Nanobody mutations against a Chitinophaga Imm51 family immunity protein

The target was an Imm51 family immunity protein from Chitinophaga: MTQSHQQVGETFPFTLYDDGGAPGLIAALESDALFPRYYNFFEEMGYEGNGPCWEGHISQILMELDANLLSRIQFDAEAGSLLAFFQSEEDRSQFLRIICPVFNDFEELRDWVSVADRDAMDD

The starting nanobody, numbered sequentially rather than by an antibody scheme, was: QVQLQESGGGLVQAGGSLRLSCVASGRIPSSNIMVWFRQAPGKERKFVAAILPGIATYAESVKGRFTISRDNAKNTVHLQMNSLKPEDTAVYYCHSYYIVRNAEYWGKGTQVTVSS

The two are predicted to dock like this:
Amino acid sequence: MTQSHQQVGETFPFTLYDDGGAPGLIAALESDALFPRYYNFFEEMGYEGNGPCWEGHISQILMELDANLLSRIQFDAEAGSLLAFFQSEEDRSQFLRIICPVFNDFEELRDWVSVADRDAMDD
Amino acid sequence: QVQLQESGGGLVQAGGSLRLSCVASGRIPSSNIMVWFRQAPGKERKFVAAILPGIATYAESVKGRFTISRDNAKNTVHLQMNSLKPEDTAVYYCHSYYIVRNAEYWGKGTQVTVSS
Repeated sequence: MTQSHQQVGETFPFTLYDDGGAPGLIAALESDALFPRYYNFFEEMGYEGNGPCWEGHISQILMELDANLLSRIQFDAEAGSLLAFFQSEEDRSQFLRIICPVFNDFEELRDWVSVADRDAMDD
Repeated sequence: QVQLQESGGGLVQAGGSLRLSCVASGRIPSSNIMVWFRQAPGKERKFVAAILPGIATYAESVKGRFTISRDNAKNTVHLQMNSLKPEDTAVYYCHSYYIVRNAEYWGKGTQVTVSS
């Protein structure tokens, strides 16, 4: 019997990160895969495109679509990376289901970034 | 502008099944909320089911019998309706809500009639 291999599957722009047994993921923002794709996009929108920038925008998307999930994520944002840790595999999978399609669709991502509360992100 | 077109309605005997489809004229962003409503003759339009990433919710009266699903590649939402009852007779409407732009669209509806 085939189990649902509904991968959350394409994890881009994130790489799965299971250090210490806690489910996690990382976006290596200065990598060859991410930097040319996202840095100019965020810079054109007036953002630095760093870890805090990614965390802020992701948090505002989750606030609208699954605020309970947002409350269970631990972010670790640095200038060149964003790490996130989850309480369960299911929480990580749900994060990927929400965020990856948005980040892989620049028209949709622009919609979300355009309505973001800039003051909330600089806290 | 997105236009929504429902299909798959018809006449079916109680206990039977139907599968409704809702096709959008353009791409539906992944963060859209897609909803089925229904309206019986002389009654208010009522919520049936909604789908967003990883989350499906249902009216109590249809839980366990109806399943909502979404195929983003085909810009399509489905409602699988099993164990149909005469009380499910209604016009079924597809509704799309894109929260980031506060934009919503309605289909024209498809008739479902369940005979005893």

All structures and effects on binding described here were computed, and none was tested experimentally.

The first design, A56P/I99L, was inferior to the starting nanobody by the score. In CDR3, I99 had packed against the target's E64 and W112, whereas leucine reached only E64. Position 56 in CDR2 made no lasting contact as either residue. Losing the tryptophan contact may have mattered, though proline could also have strained CDR2.

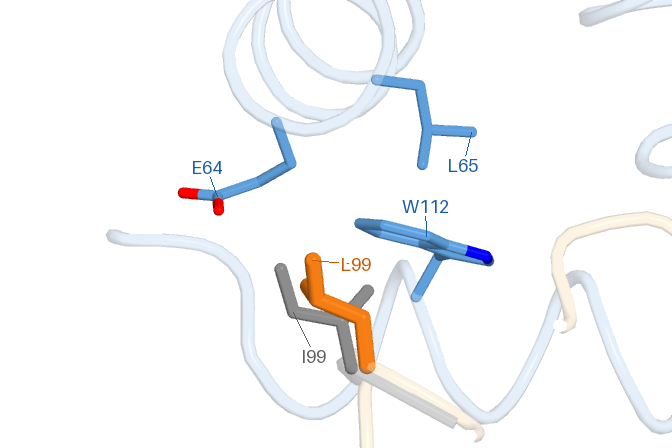
I99L near target E64, L65 and W112, with the old side chain gray, the new one orange and target residues blue. Here and below, any dashes link polar atoms that lie close in one sampled model; the text goes by what most predictions agree on, which may be fewer bonds.

S30R/P53D scored as far inferior to the start. S30 in CDR1 had hydrogen bonded to target E108 and rested on target P101, while P53 in CDR2 had packed against target R97 and I98 and made a backbone hydrogen bond to Q94. The variant could not be placed reliably on the target. Aspartate beside a nonpolar isoleucine was a plausible liability, but the mutations were not separated.

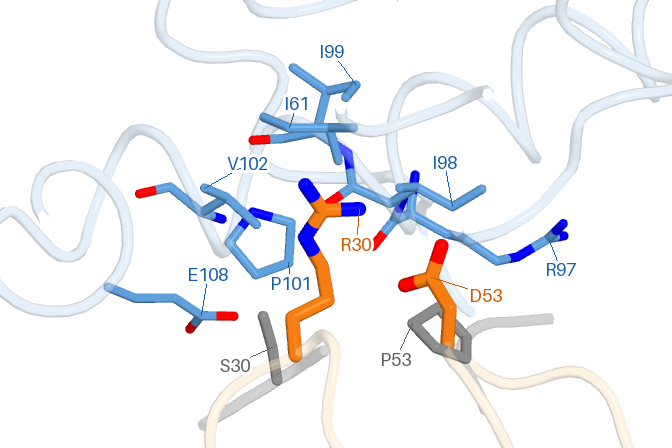
S30R/P53D laid onto the earlier pose, near target R97, I98, P101 and E108.

With S31N/I55P, the score was far inferior. S31 in CDR1 had nestled against target L65 and W112 and hydrogen bonded to E108 and W112, whereas I55 in CDR2 had only grazed the target. No dependable pose emerged. Asparagine may have been too large for the serine's niche, or proline may have distorted CDR2.

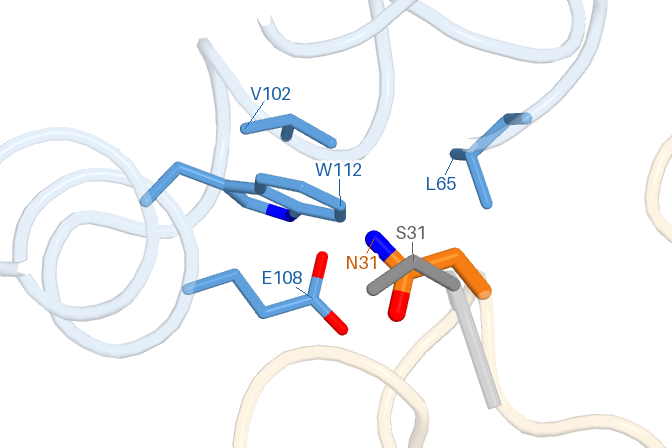
S31N near target L65, V102, E108 and W112.

P53R/G54N was far inferior by the score. It replaced the proline lying on target R97 and I98 and the glycine that brushed Q94 and R97, and the model found no convincing placement. Arginine next to the target's R97 could have been repelled, and removing glycine could have restricted the CDR2 turn.

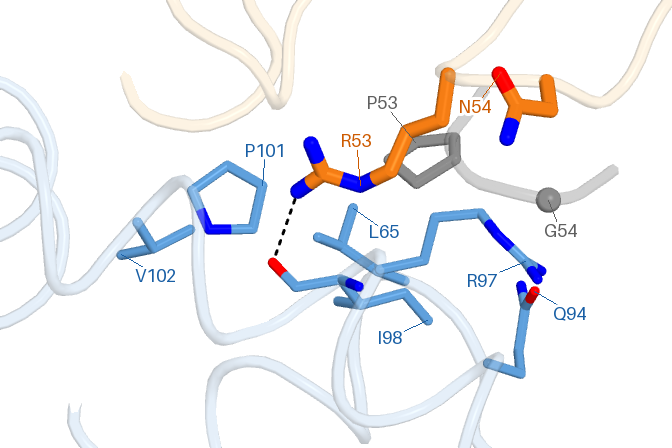
P53R/G54N near target Q94, R97, I98 and P101.

For I55P/Y98T, the result was far inferior to the start. Y98 in CDR3 had both packed on and hydrogen bonded to target D111, and the much shorter threonine would be unlikely to do the same. The binding mode became uncertain, however, and the proline at 55 may have shared the blame.

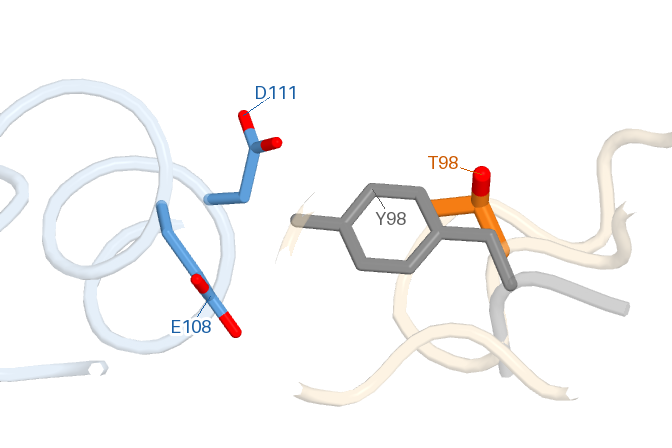
Y98T near target E108 and D111.

N32S was superior by the score and became the running best. Neither asparagine nor serine at this CDR1 position touched the target consistently, and the binder's I99 lost its packing on target E64. The contacts did not explain the gain, though a smaller neighbor might have helped S30 and S31 settle.

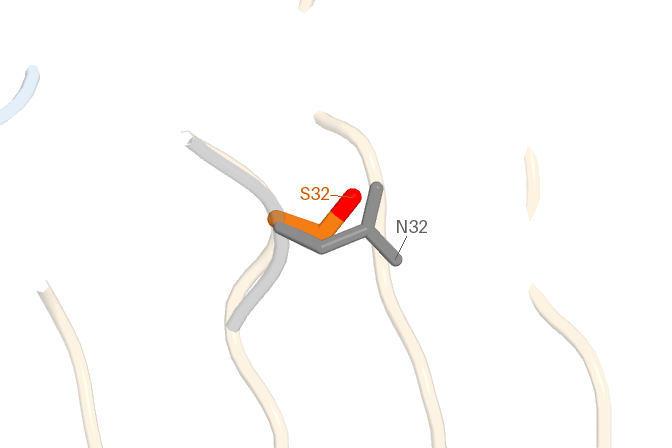
N32S, with no target residue close enough to be drawn.

Made on that N32S background, R27N/S30T scored as far inferior. In CDR1, R27 had formed salt bridges with target D105 and E107, and the short, neutral asparagine made no stable contact. T30 preserved the serine's hydrogen bonding to target E108 and packing on P101. That pointed to the lost charge pairing as the likelier cause.

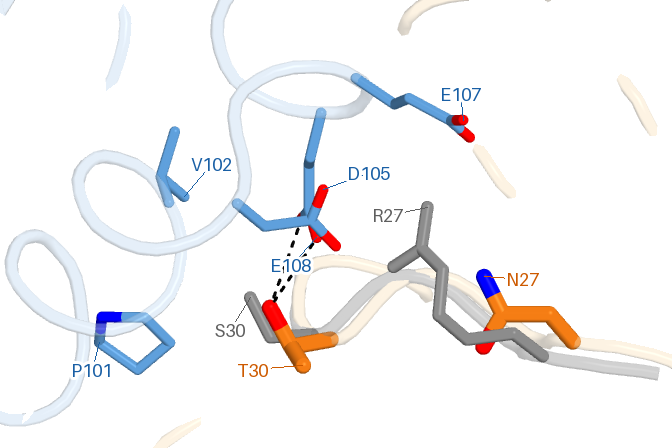
R27N/S30T near target P101, D105, E107 and E108.

P53V/V100L proved superior by the score, and both mutations joined N32S in the running best. V53 kept the backbone hydrogen bond to target Q94 and the packing on I98, while trading R97 for L65. The binder's L52 also came to rest on L65. In CDR3, L100 stayed on target D111 and W112 but lacked the valine's contact with V115. Better coverage of the nonpolar L65 and I98 patch was a reasonable explanation, although neither mutation was tested alone.

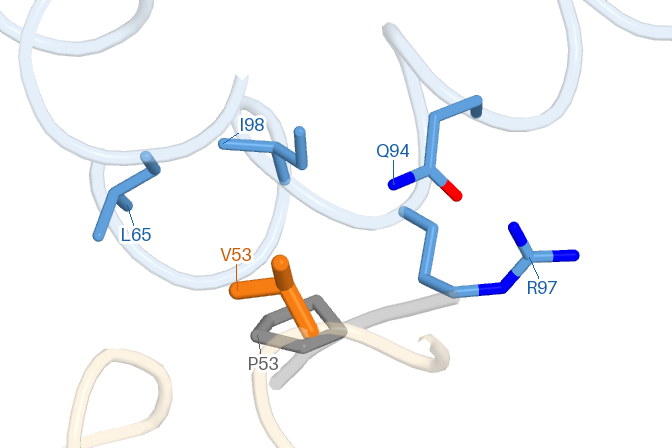
P53V near target L65, Q94, R97 and I98.

By the score, L52Y was inferior to the running best. Tyrosine still packed on target L65, as leucine had, but the binder's S31 lost both its hydrogen bond and its packing with target W112. The larger ring in CDR2 seemed to have disturbed the fit of neighboring CDR1.

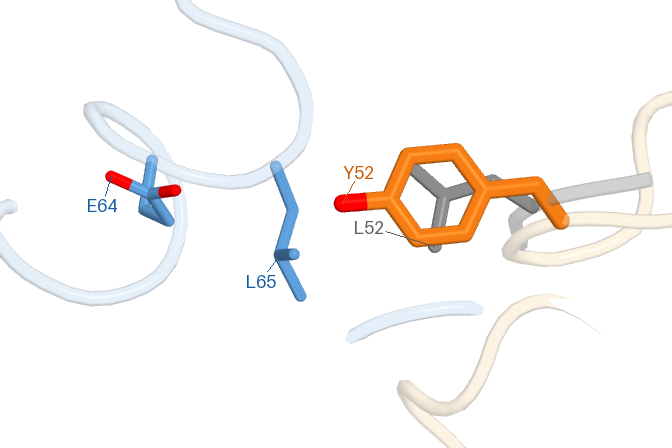
L52Y near target E64 and L65.

S31L/Y98S gave a far inferior score. Leucine removed the hydroxyl from a serine that had bonded to target E108 and W112, and serine removed the tyrosine ring that had lain on D111. With no trustworthy pose, the damage could not be assigned to either change.

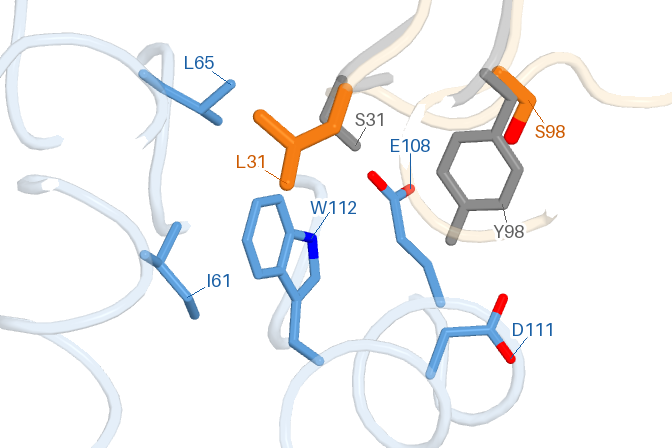
S31L/Y98S laid onto the earlier pose, near target L65, E108, D111 and W112.

The score for R27H/V53Y was far inferior to that of the running best. H27 packed on and hydrogen bonded to target D105 and E107, but the arginine's salt bridge to D105 was gone, as expected of a mostly neutral side chain. Y53 still lay on target L65 and I98, yet lacked the backbone hydrogen bond to Q94. The binder's S31 also let go of W112, and L52 of L65. Both lost charge and extra bulk in CDR2 could have contributed.

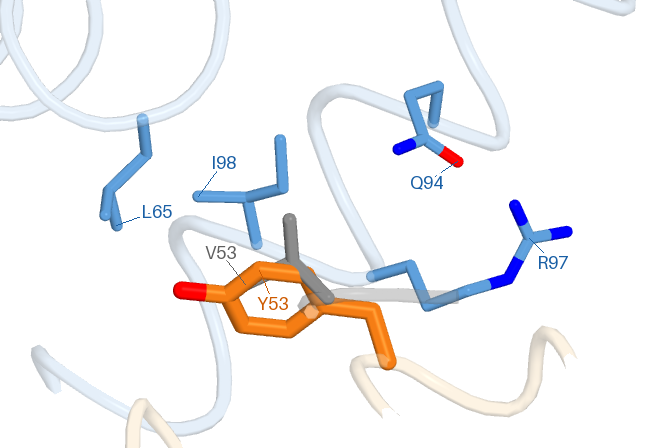
V53Y near target L65, Q94, R97 and I98.

S31I/I55M came out far inferior by the score and could not be docked with confidence. I55 had only skimmed target D66 and Q94, so the loss of S31's hydrogen bonding to E108 and W112 was the stronger suspect. Asparagine, leucine and isoleucine at 31 had each accompanied an unreliable pose, suggesting a need for a small hydroxyl side chain, though each came with another mutation.

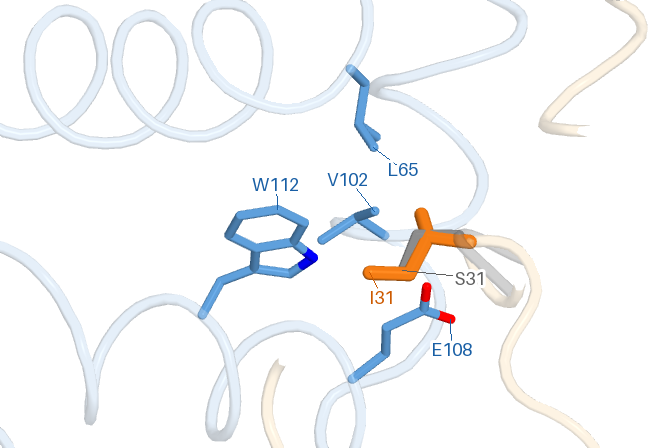
S31I near target L65, V102, E108 and W112.

G54L/L100Y was far inferior by the score. G54 had been at the fringe of target R97, and L100 had packed on D111 and W112. The variant had no well-defined position on the target. Both mutations added bulk, which might have crowded either the CDR2 turn or the surface around W112.

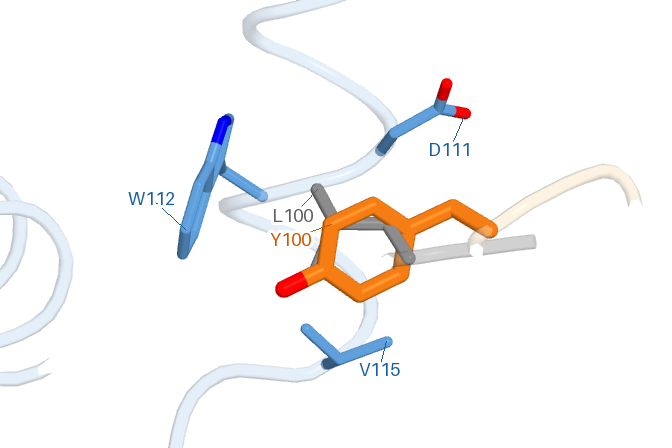
L100Y near target D111, W112 and V115.

Against the running best, Y98N/I99V scored as far inferior. N98 lost the tyrosine's packing and hydrogen bond with target D111, while position 99 had no persistent contact before or after. CDR1 rearranged as well. R27 gained packing on target P101, and S30 gave up P101 and its side-chain bond to E108 while bonding to the backbone of target I98. S31 left L65. This suggested that the tyrosine helped hold the wider interface in register, although V99 could have played a part.

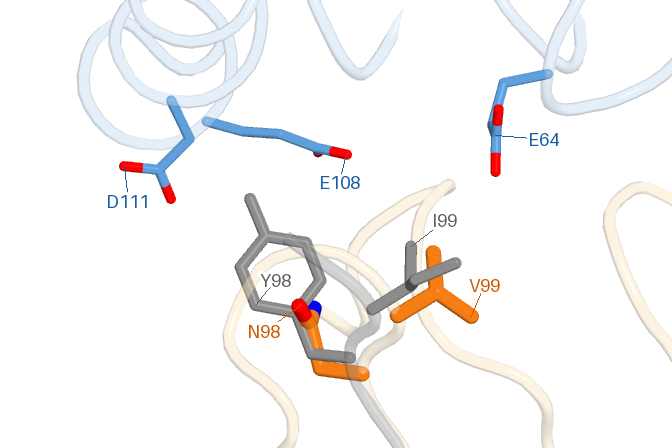
Y98N/I99V near target E64, E108 and D111.

I33R/L100P was superior by the score and became the running best, alongside the retained N32S and P53V. Position 33 in CDR1 made no steady contact as either residue, and P100 packed on target D111 and W112 as leucine had. Nearby, the binder's Y98 gained packing on E108 and I99 on W112, while S30 came off target P101. Proline may have stiffened CDR3 in a useful shape, but an indirect effect of R33 could not be excluded.

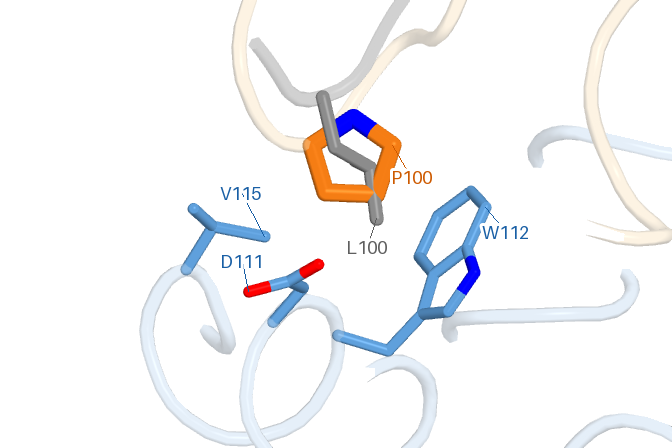
L100P near target D111, W112 and V115.

S30R/L52S earned an inferior score. R30 kept the backbone hydrogen bond to target E108 and packed on P101, but lost the serine's side-chain bond. S52 no longer reached target L65, and the binder's S31 slipped off it too, although I99 gained packing on E64. Uncovering L65 and weakening the hold on E108 were both plausible costs. The pose survived, so arginine at 30 did not always abolish it.

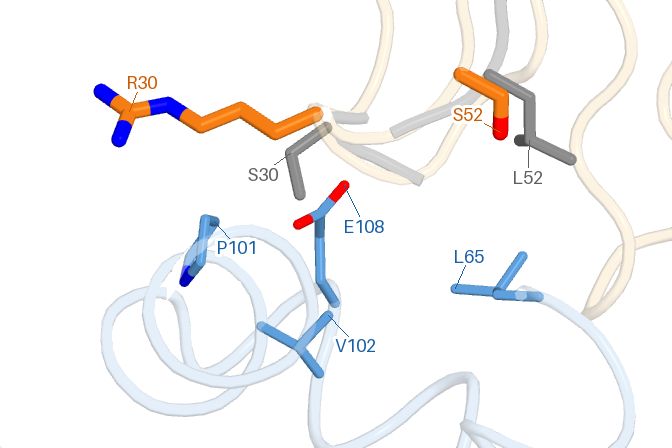
S30R/L52S near target L65, P101, V102 and E108.

I99K was roughly level by the score, and the running best kept its isoleucine. I99 had packed on target W112, whereas lysine packed on E64 and formed a salt bridge with it. The new charge pair apparently just compensated for the lost nonpolar contact, perhaps because pairing charges means stripping water from them.

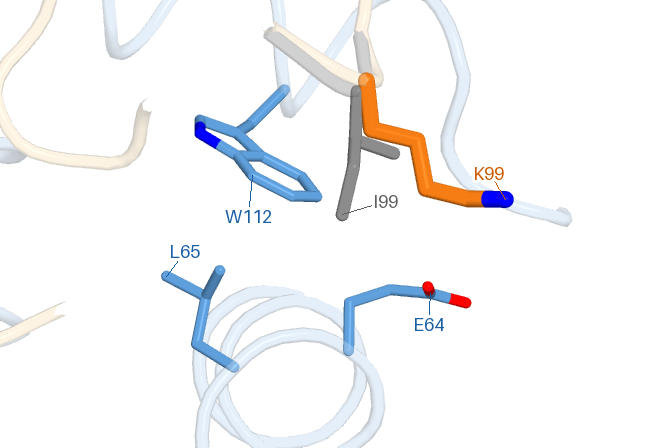
I99K near target E64, L65 and W112.

Y98R was far inferior by the score. The tyrosine had packed on target E108 and D111 and hydrogen bonded to D111. Arginine offered only a salt bridge to D111, while the binder's R101 gained a hydrogen bond to target S114. As a single mutation, this was the clearest evidence for the tyrosine: even on an acidic surface, a complementary charge did not seem to replace the ring's fit.

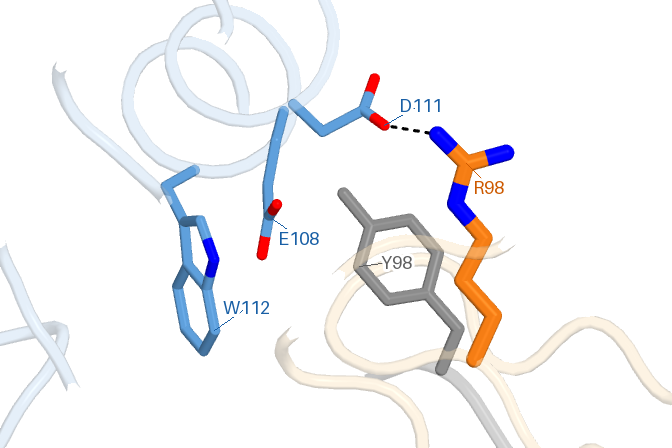
Y98R near target E108, D111 and W112.

The best design overall carried N32S/I33R/P53V/V100P relative to the start. It was far superior to the starting nanobody by the score, and its interface was predicted with confidence.

Its sequence was: QVQLQESGGGLVQAGGSLRLSCVASGRIPSSSRMVWFRQAPGKERKFVAAILVGIATYAESVKGRFTISRDNAKNTVHLQMNSLKPEDTAVYYCHSYYIPRNAEYWGKGTQVTVSS

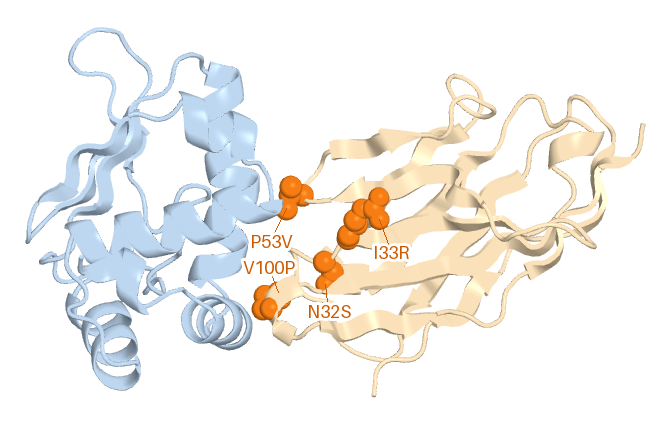
The final complex, with the target pale blue, the binder pale orange and the side chains that differ from the start as orange spheres.

Overall, the predictions favored a binder that gripped the target's acidic D105, E108 and D111 while covering its nonpolar L65, I98 and W112. In CDR1, that meant arginine at 27 for the D105 salt bridge, a small hydroxyl side chain at 30 for E108, and serine at 31 for E108 and W112. In CDR2, modest aliphatic side chains were preferred, with L52 on target L65 and V53 on I98, its backbone bonded to Q94. In CDR3, the favored residues were tyrosine at 98 across E108 and D111, isoleucine or lysine at 99, and a compact nonpolar residue at 100, with proline in the best design. The binder's R101, never mutated, paired with D111. S32 and R33 belonged to the best combination without contacting the target directly.

The predictions argued against replacing Y98 and against a tyrosine at 52. With less certainty, because the mutations came in pairs, they also disfavored removing the charge at 27, enlarging S31 or G54, shrinking L52 to serine, placing charged or aromatic residues at 53, and putting proline at 55 or tyrosine at 100.